# Substitutions in a minibinder for a grass SKP1-like protein

The binder covered a surface toward the C-terminal end of an SKP1-like protein from Poaceae, where several helices and their adjoining loops presented nonpolar side chains interspersed with polar and charged ones.

Target sequence: MAAMAAEGEKKMITLKSSDGEEFEVEETVAMESQTIRHMIEDDCADNGIPLPNVNSKILSKVIEYCNKHVHATAAAKAANPSDGDANPAAANNSSTTAAPGEDLKNWDADFVKVDQATLFDLILAANYLNIKGLLDLTCQTVADMIKGKTPEEIRKTFNIKNDFTPEEEEEIRRENQWAFE

The starting binder was a helical miniprotein of 73 residues: RSRRERRYAVLAAFAREFGLPAPARPESDDDLPDWPAEARNFARYLLPEGDPRREALEIVFRRILERRFEALQ

Predicted structure:
């Protein structure tokens, strides 16, 4: 029987988190990680790629980032594959509020609105997996948190933000009822 | 200006901006500590030992220093 190829069949890679969860991702999405790219190129992906330093919570967020960026870039190219040759009238008629890159920047800004523990775990994961865009985004987020602060102010910033996780929120609510702004 | 001098200038400017201890100026042809070593020292100055965020902060500082040195080129 001849294989009936589906339209644009996508190769899938299995990633295994440190806590044993398995994630199926498109190969192109997984390849945003240079670490995973090397494992695929070394033919080490057939039984899944173990990621012993990244738990399932963090890995799911890493996959979310990579998936959004791969597909946003692909959608932009599909919509305007050769629009670089300038159609000034078309550019002038584009009254939408933002280019696709602006929407992705807004998405990135929302993506890093996470508790401090998650932010630092994302930094560690992005560094381990060598995902340049995620590393730059998360590192810049921390840099912005400390910019213009003295060491004492920086230390306070890190202590205060430790209390924002959902599981700890009831303890945090007792301490933070007076602090809203 | 030599590569060693430019690397030290980036480190010193970074330390001044964030109120961190100034790195020691090399007195000989010894290699300047690379960005991981100095970033680690800065992170350890800010966070107490055992803080799980030290490693992530080291990565942040190293990334900033690398980008600033590249921009100087």
């Amino acid at each position: 029987m001849a294989a009936m190829a589906a339209e644009g069949e996508k190769k899938m890679i299995t990633l295994k988190s440190s806590d044993g969860e398995e994630f199926e991702v498109e190969e192109t999405v997984a390849m945003e990680s240079q670490t995973i790219r090397h494992m695929i190129e070394d033919d080490c992906a057939d039984n899944g790629i173990p990621l012993p330093n990244v738990n399932s919570k963090i890995l799911s967020k890493v996959i979310e980032y990579c998936n959004k960026h791969v597909h946003a870039t692909a959608a932009a190219k599909a919509a305007n594959p050769s629009d670089g040759d300038a159609n000034p009238a078309a550019a002038n008629n584009s009254s939408t509020t933002a280019a696709p890159g602006e929407d992705l920047k807004n998405w990135d800004a929302d993506f890093v609105k996470v508790d401090q523990a998650t932010l630092f775990d994302l930094i560690l994961a992005a560094n381990y997996l060598n995902i340049k865009g995620l590393l730059d985004l998360t590192c810049q987020t921390v840099a912005d948190m400390i910019k213009g602060k003295t060491p004492e102010e920086i230390r306070k910033t890190f202590n205060i933000k430790n209390d924002f996780t959902p599981e700890e929120e009831e303890e945090i609510r007792r301490e933070n009822q007076w602090a809203f702004e | 200006r030599s590569r060693r001098e430019r690397r030290y200038a980036v480190l010193a400017a970074f330390a001044r901006e964030f109120g961190l201890p100034a790195p020691a100026r090399p007195e000989s042809d010894d290699d300047l500590p690379d960005w991981p070593a100095e970033a680690r020292n800065f992170a350890r100055y800010l966070l107490p030992e055992g803080d799980p965020r030290r490693e992530a902060l080291e990565i942040v500082f190293r990334r900033i220093l690398e980008r600033r040195f590249e921009a100087l080129q």

All structures and changes in binding were computational predictions, and none was measured. Each design was compared with the parent sequence, the best found up to that point, and its substitutions were carried forward only if it ranked higher. Residues numbered above 100 belong to the target, and the rest to the binder.

## Helix 3 and the loop after helix 1

Design 1 changed A to E at position 56, and the predicted effect was negative. This helix 3 alanine had nestled against target F120, I123 and L124. Glutamate lost I123 and brought its carboxylate near D121, so charge repulsion in a largely nonpolar site probably contributed.

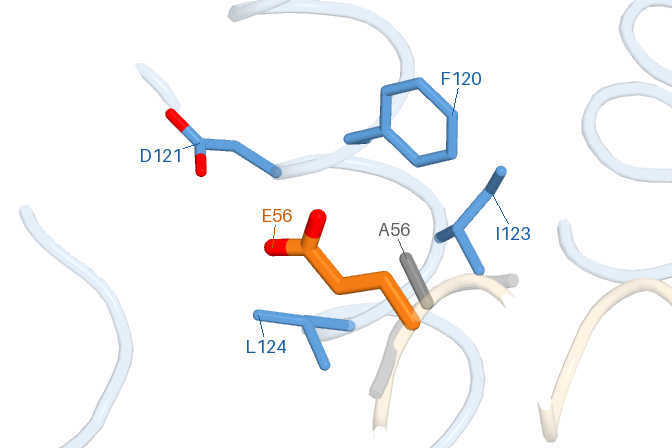
A to E at position 56 beside target F120, D121, I123 and L124, with the old side chain gray, the new one orange and target residues blue. Each close-up shows one of several predicted models, with close polar atoms joined by dashes; the text follows the consensus of the predictions, so the two can differ.

Design 2 combined R to Y at position 62 with R to K at position 67 and ranked about level with the parent sequence. Tyrosine gave up a hydrogen bond to target N127, while lysine exchanged one to Q140 for a salt bridge with D136. These polar contacts on helix 3 were either minor or offset one another.

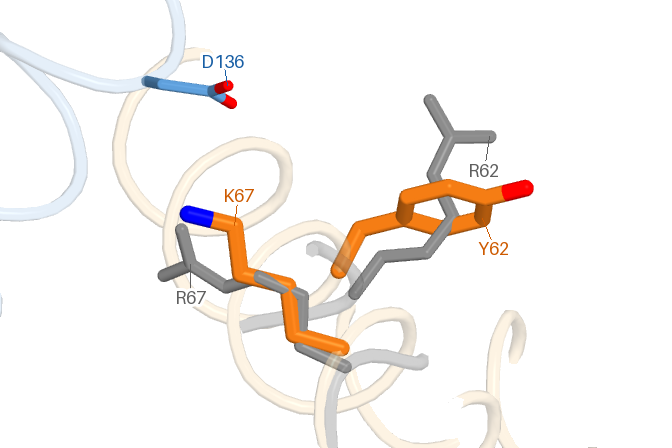
R to Y at position 62 and R to K at position 67, overlaid, with target D136.

In design 3, G to V at position 19 and I to H at position 59 left predicted binding essentially unchanged. The loop glycine had only grazed target P151, whereas valine lay along G148, K149 and T150. On helix 3, histidine lost isoleucine's contact with I123 but hydrogen-bonded to N127. Binder E17 and F18 also gained contacts, without net benefit.

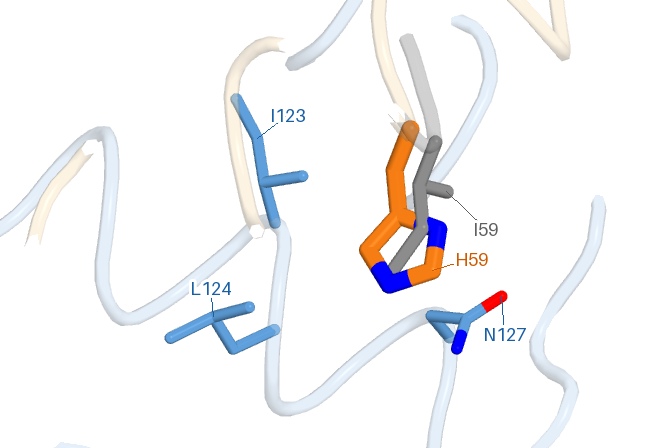
I to H at position 59, overlaid, with target I123, L124 and N127.

## Helix 2 and the flanks of helices 1 and 3

Design 4, N to Y at position 41, was neither a better nor a poorer predicted binder. Asparagine had made no consistent contact from helix 2, and tyrosine reached target N176. Resting a ring against this polar residue apparently added little.

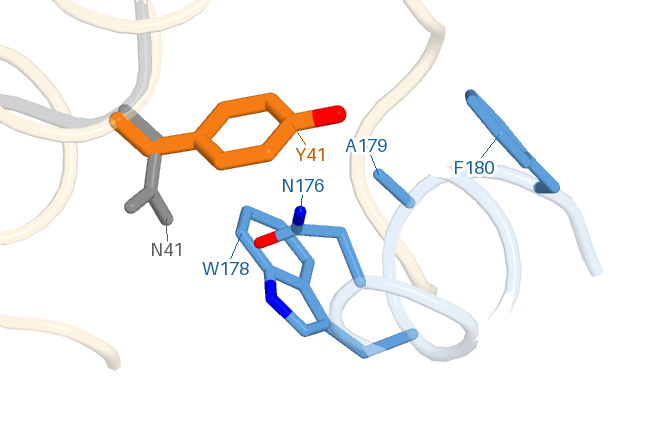
N to Y at position 41, overlaid, with target N176, W178, A179 and F180.

For F to V at position 61, in design 5, the predicted effect was neutral. The helix 3 phenylalanine had touched target I146, which the shorter valine did not reach, and binder R67 lost its hydrogen bond to Q140. Neither contact seemed essential.

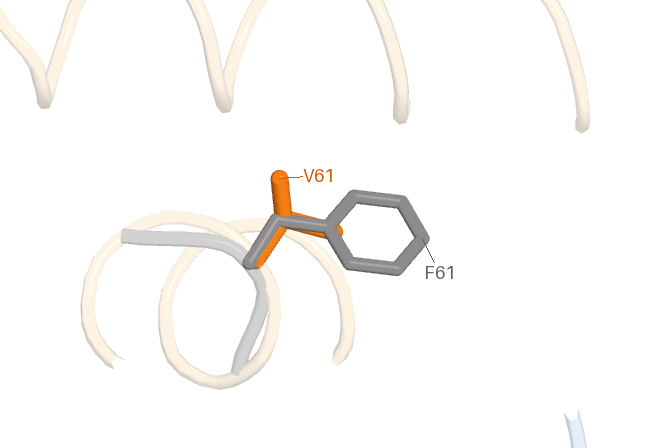
F to V at position 61, overlaid, with no target residue near enough to draw.

Design 6 paired V to I at position 10 with F to L at position 69 and ranked much like its parent. Neither site, on helices 1 and 3 respectively, engaged the target consistently before or after. The bond between binder R67 and target Q140 again disappeared without evident cost.

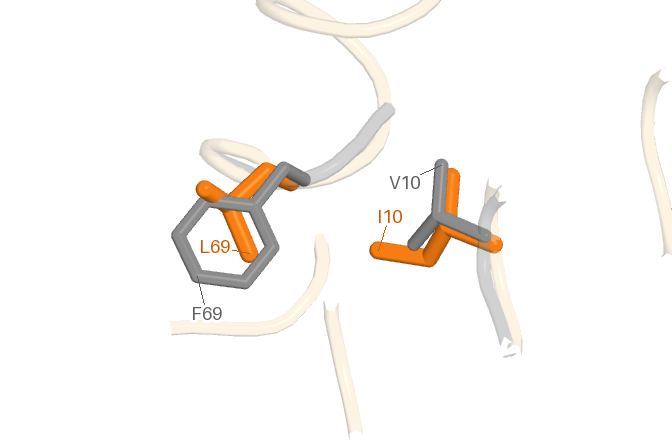
V to I at position 10 and F to L at position 69, overlaid, with no target residue near enough to draw.

## The ends of helices 1 and 2 and nearby sites

Design 7 changed F to H at position 18 and was predicted to improve binding. At the end of helix 1, phenylalanine had leaned against target I146 and K147. Histidine preserved both contacts and added a hydrogen bond to the backbone of K149. The likely advantage was a flat ring that could also satisfy a polar group in the target loop. This design became the parent sequence.

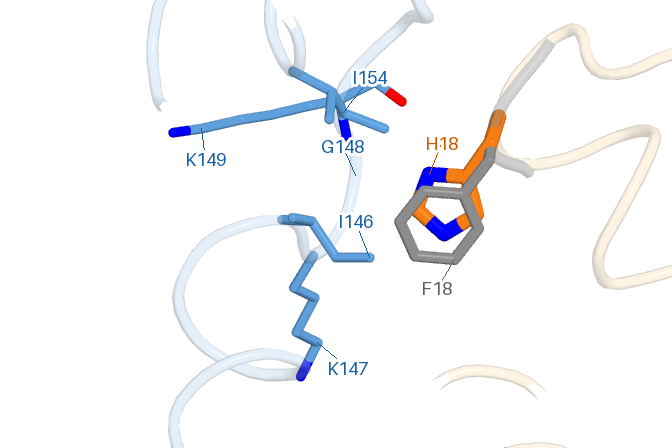
F to H at position 18 with target I146, K147, G148, K149 and I154.

With L to T at position 46, design 8 showed no appreciable change in predicted binding. Like leucine, threonine at the end of helix 2 contacted target P151 and I154 and kept the backbone hydrogen bond to R155. A smaller, partly polar side chain thus seemed sufficient.

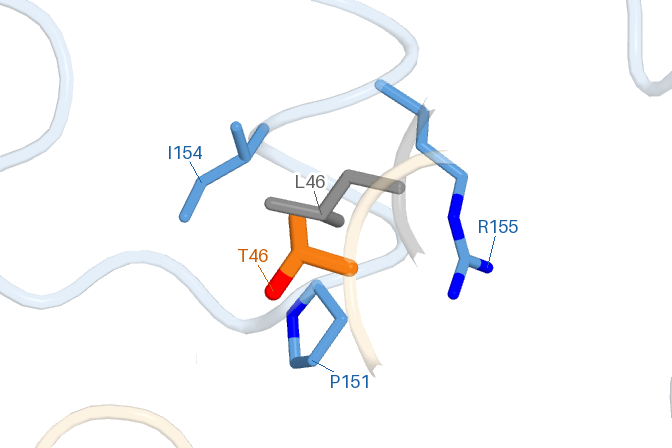
L to T at position 46 with target P151, I154 and R155.

Design 9 carried P to E at position 48 and R to M at position 53, and its rank was about the same. The loop residue at 48 switched from target I160 to F164. On helix 3, methionine retained arginine's contacts with F120 and I160 but could not replace its hydrogen bond to the F158 backbone.

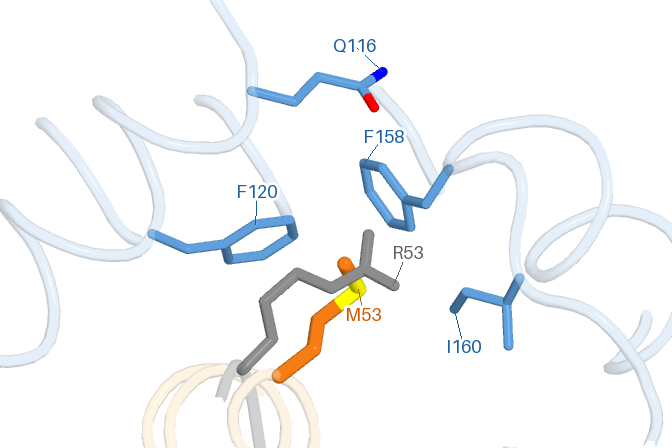
R to M at position 53 with target Q116, F120, F158 and I160.

Design 10, L to E at position 46, was a far poorer predicted binder. Glutamate lost the contacts with target P151 and I154 and the backbone bond to R155, merely brushing R155, I160 and F164. The binder shifted, making new contacts through W35 and F42, while H18 lost its bond to K149 and Y45 left P151. Since threonine had been tolerated, the probable cause was the cost of burying a charge against nonpolar residues.

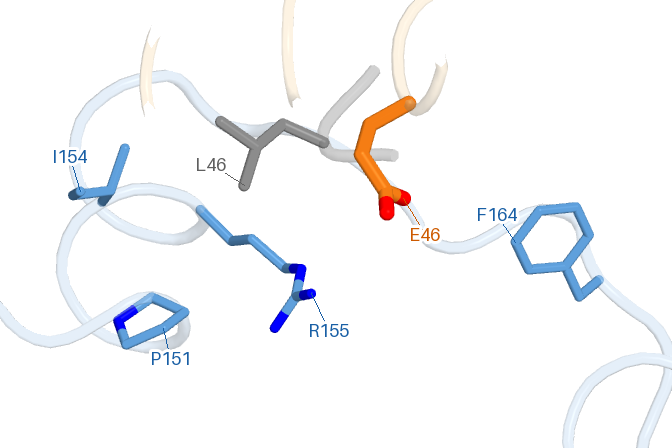
L to E at position 46 with target P151, I154, R155 and F164.

## The first loop and the faces of helices 2 and 3

In design 11, R to H at position 25 had a neutral predicted effect. This loop arginine had only skimmed target A179 and F180, so there was little to lose when histidine made no lasting contact.

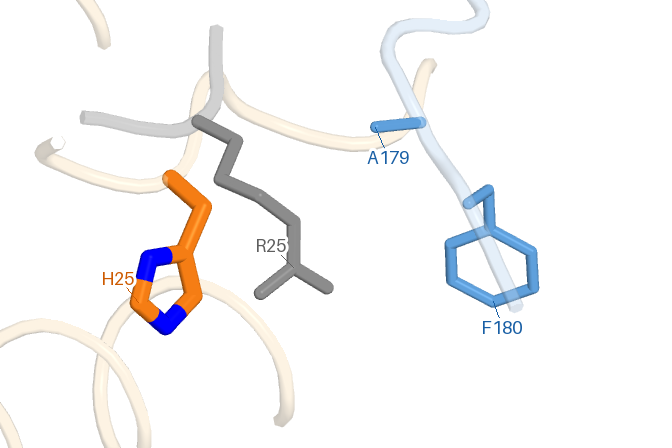
R to H at position 25 with target A179 and F180.

Design 12 introduced R to H at position 53 and V to M at position 60 and ranked alongside its parent. Histidine kept target F120 but lost I160 and the bond to the F158 backbone. Methionine stayed on C139 and V142 and traded I123 for A143, suggesting that this nonpolar site could accept a longer chain.

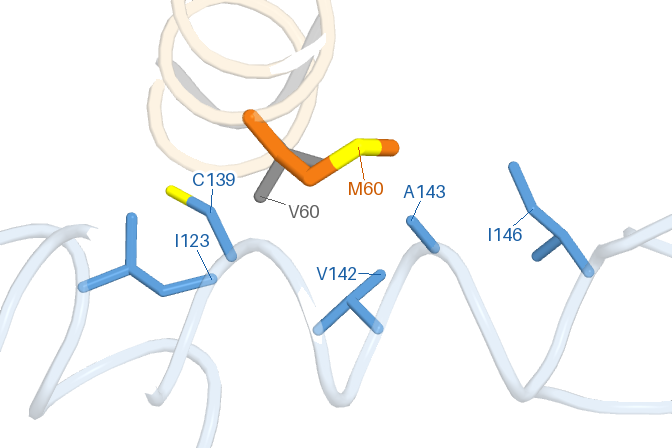
V to M at position 60 with target I123, C139, V142, A143 and I146.

Together, Y to L at position 45 and I to E at position 64 made little predicted difference in design 13. Leucine on helix 2 lost the tyrosine's contacts with target P151 and I172, but the backbone bond to R155 survived. Glutamate on helix 3 hardly reached A143, against which isoleucine had rested.

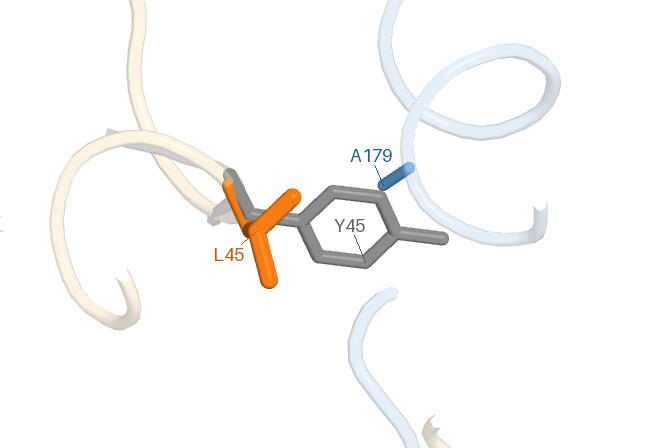
Y to L at position 45, overlaid, with target A179.

Design 14 combined F to Y at position 61 with I to F at position 64 and was predicted to impair binding severely. Tyrosine still met target I146, while phenylalanine at 64 had only marginal contact with A143. Valine at 61 and glutamate at 64 had been tolerated, so these small contact changes did not explain the drop. Added bulk was a possible cause, but neither substitution was tested alone.

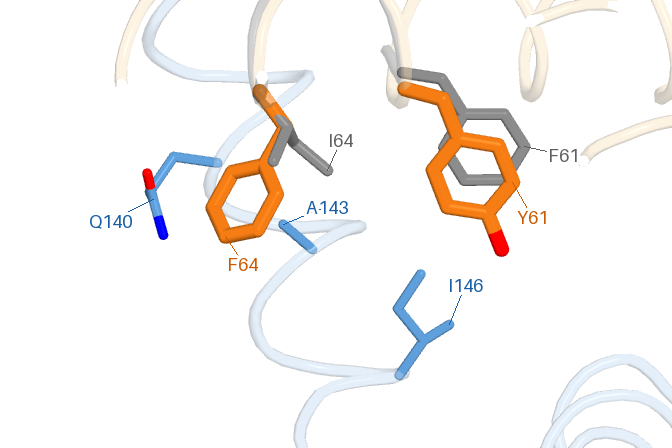
F to Y at position 61 and I to F at position 64 with target Q140, A143 and I146.

## The helix 3 core, helix 2 and the connecting loops

Design 15, with D to N at position 34 and L to F at position 57, was predicted to boost binding. Loop position 34 had no persistent target contact in either form. On helix 3, leucine had touched target F158, whereas phenylalanine spanned F120, F158 and I160, although binder H18, R53 and A56 lost some contact. Better filling of this aromatic pocket was the likelier explanation, but it was not isolated. Both substitutions entered the parent sequence.

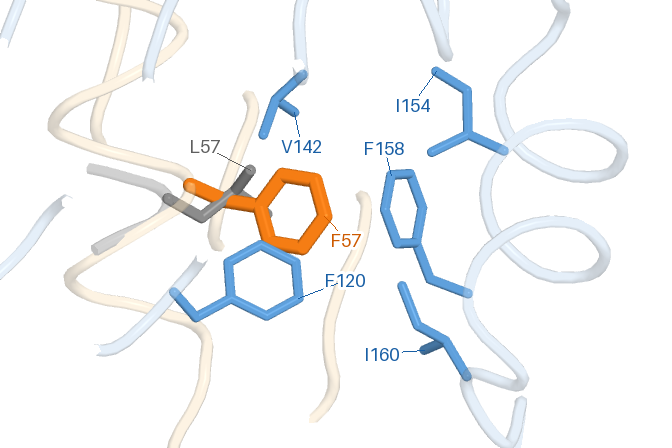
L to F at position 57 with target F120, V142, I154, F158 and I160.

Design 16 changed R to T at position 25 and F to E at position 57, and it ranked lower. Neither residue at 25 held the target. Glutamate at 57 kept F120 but lost F158 and I160. Placing a carboxylate where a ring had fitted among nonpolar side chains was the probable liability.

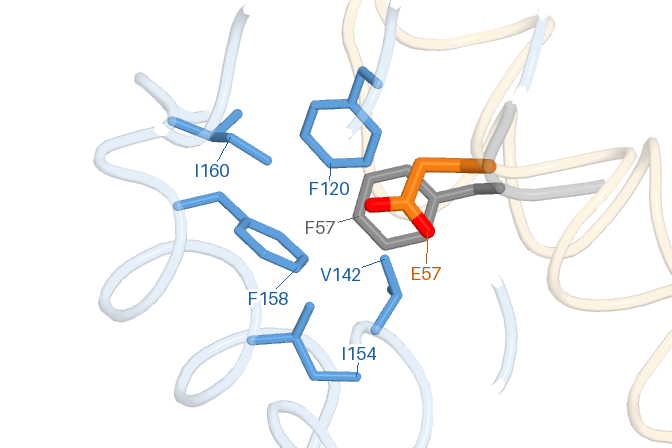
F to E at position 57 with target F120, V142, I154, F158 and I160.

For design 17, A to E at position 24 and Y to A at position 45, predicted binding held steady. The loop substitution removed only glancing contacts with target F180 and E181. Alanine at 45 lost P151 but, like leucine earlier, retained the backbone bond to R155, implying that the tyrosine ring was dispensable.

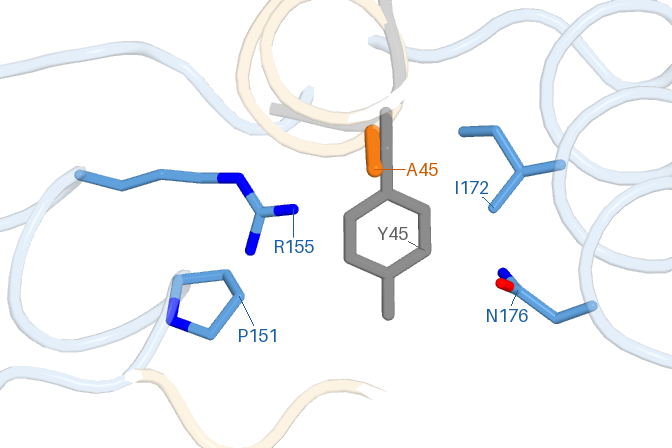
Y to A at position 45 with target P151, R155, I172 and N176.

Design 18 paired E to A at position 38 with L to H at position 47 and was a comparable predicted binder. Shortening the helix 2 glutamate removed most of its contact with target W178, while histidine in the loop took over leucine's contact with I160. Neither site appeared demanding.

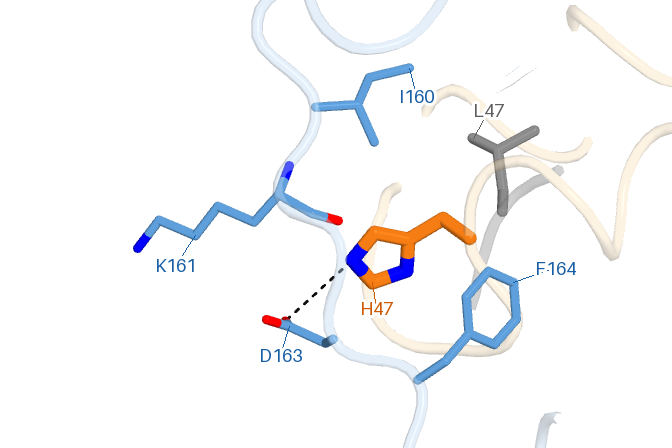
L to H at position 47 with target I160, K161, D163 and F164.

## The interface as a whole

Design 15 was the best overall. It ranked higher than the starting binder, had a confidently predicted interface, and carried F to H at position 18, D to N at position 34 and L to F at position 57.

Final sequence: RSRRERRYAVLAAFAREHGLPAPARPESDDDLPNWPAEARNFARYLLPEGDPRREAFEIVFRRILERRFEALQ

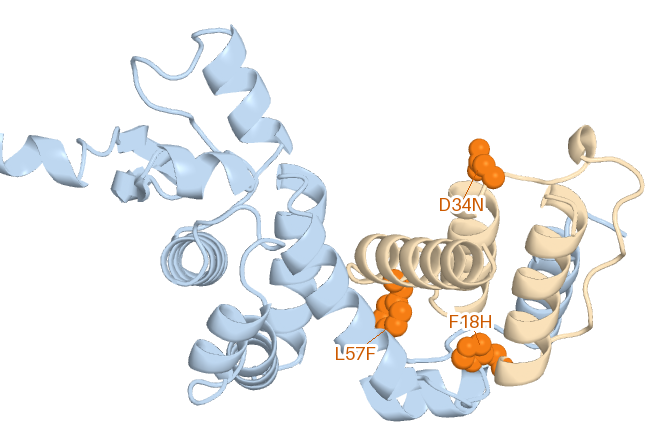
The final complex, with the target pale blue, the binder pale orange and the side chains that differ from the start as orange spheres.

The predictions favored a nonpolar core with a hydrogen bond at its rim. On the binder, this meant an aromatic ring at 57 against target F120, F158 and I160, alanine at 56 beside F120 and L124, and a nonpolar chain at 60 over C139 and V142. Position 46 suited an uncharged residue, leucine or threonine, against P151 and I154, with the backbone at 45 and 46 bonded to R155. At 18, histidine was preferred for its apparent ability to contact I146 while bonding to the K149 backbone.

Side chains at binder positions 25, 45 and 53 were more forgiving, and extra peripheral contacts alone brought no predicted gain. The predictions argued against glutamate at 46, 56 and probably 57, and against combining tyrosine at 61 with phenylalanine at 64.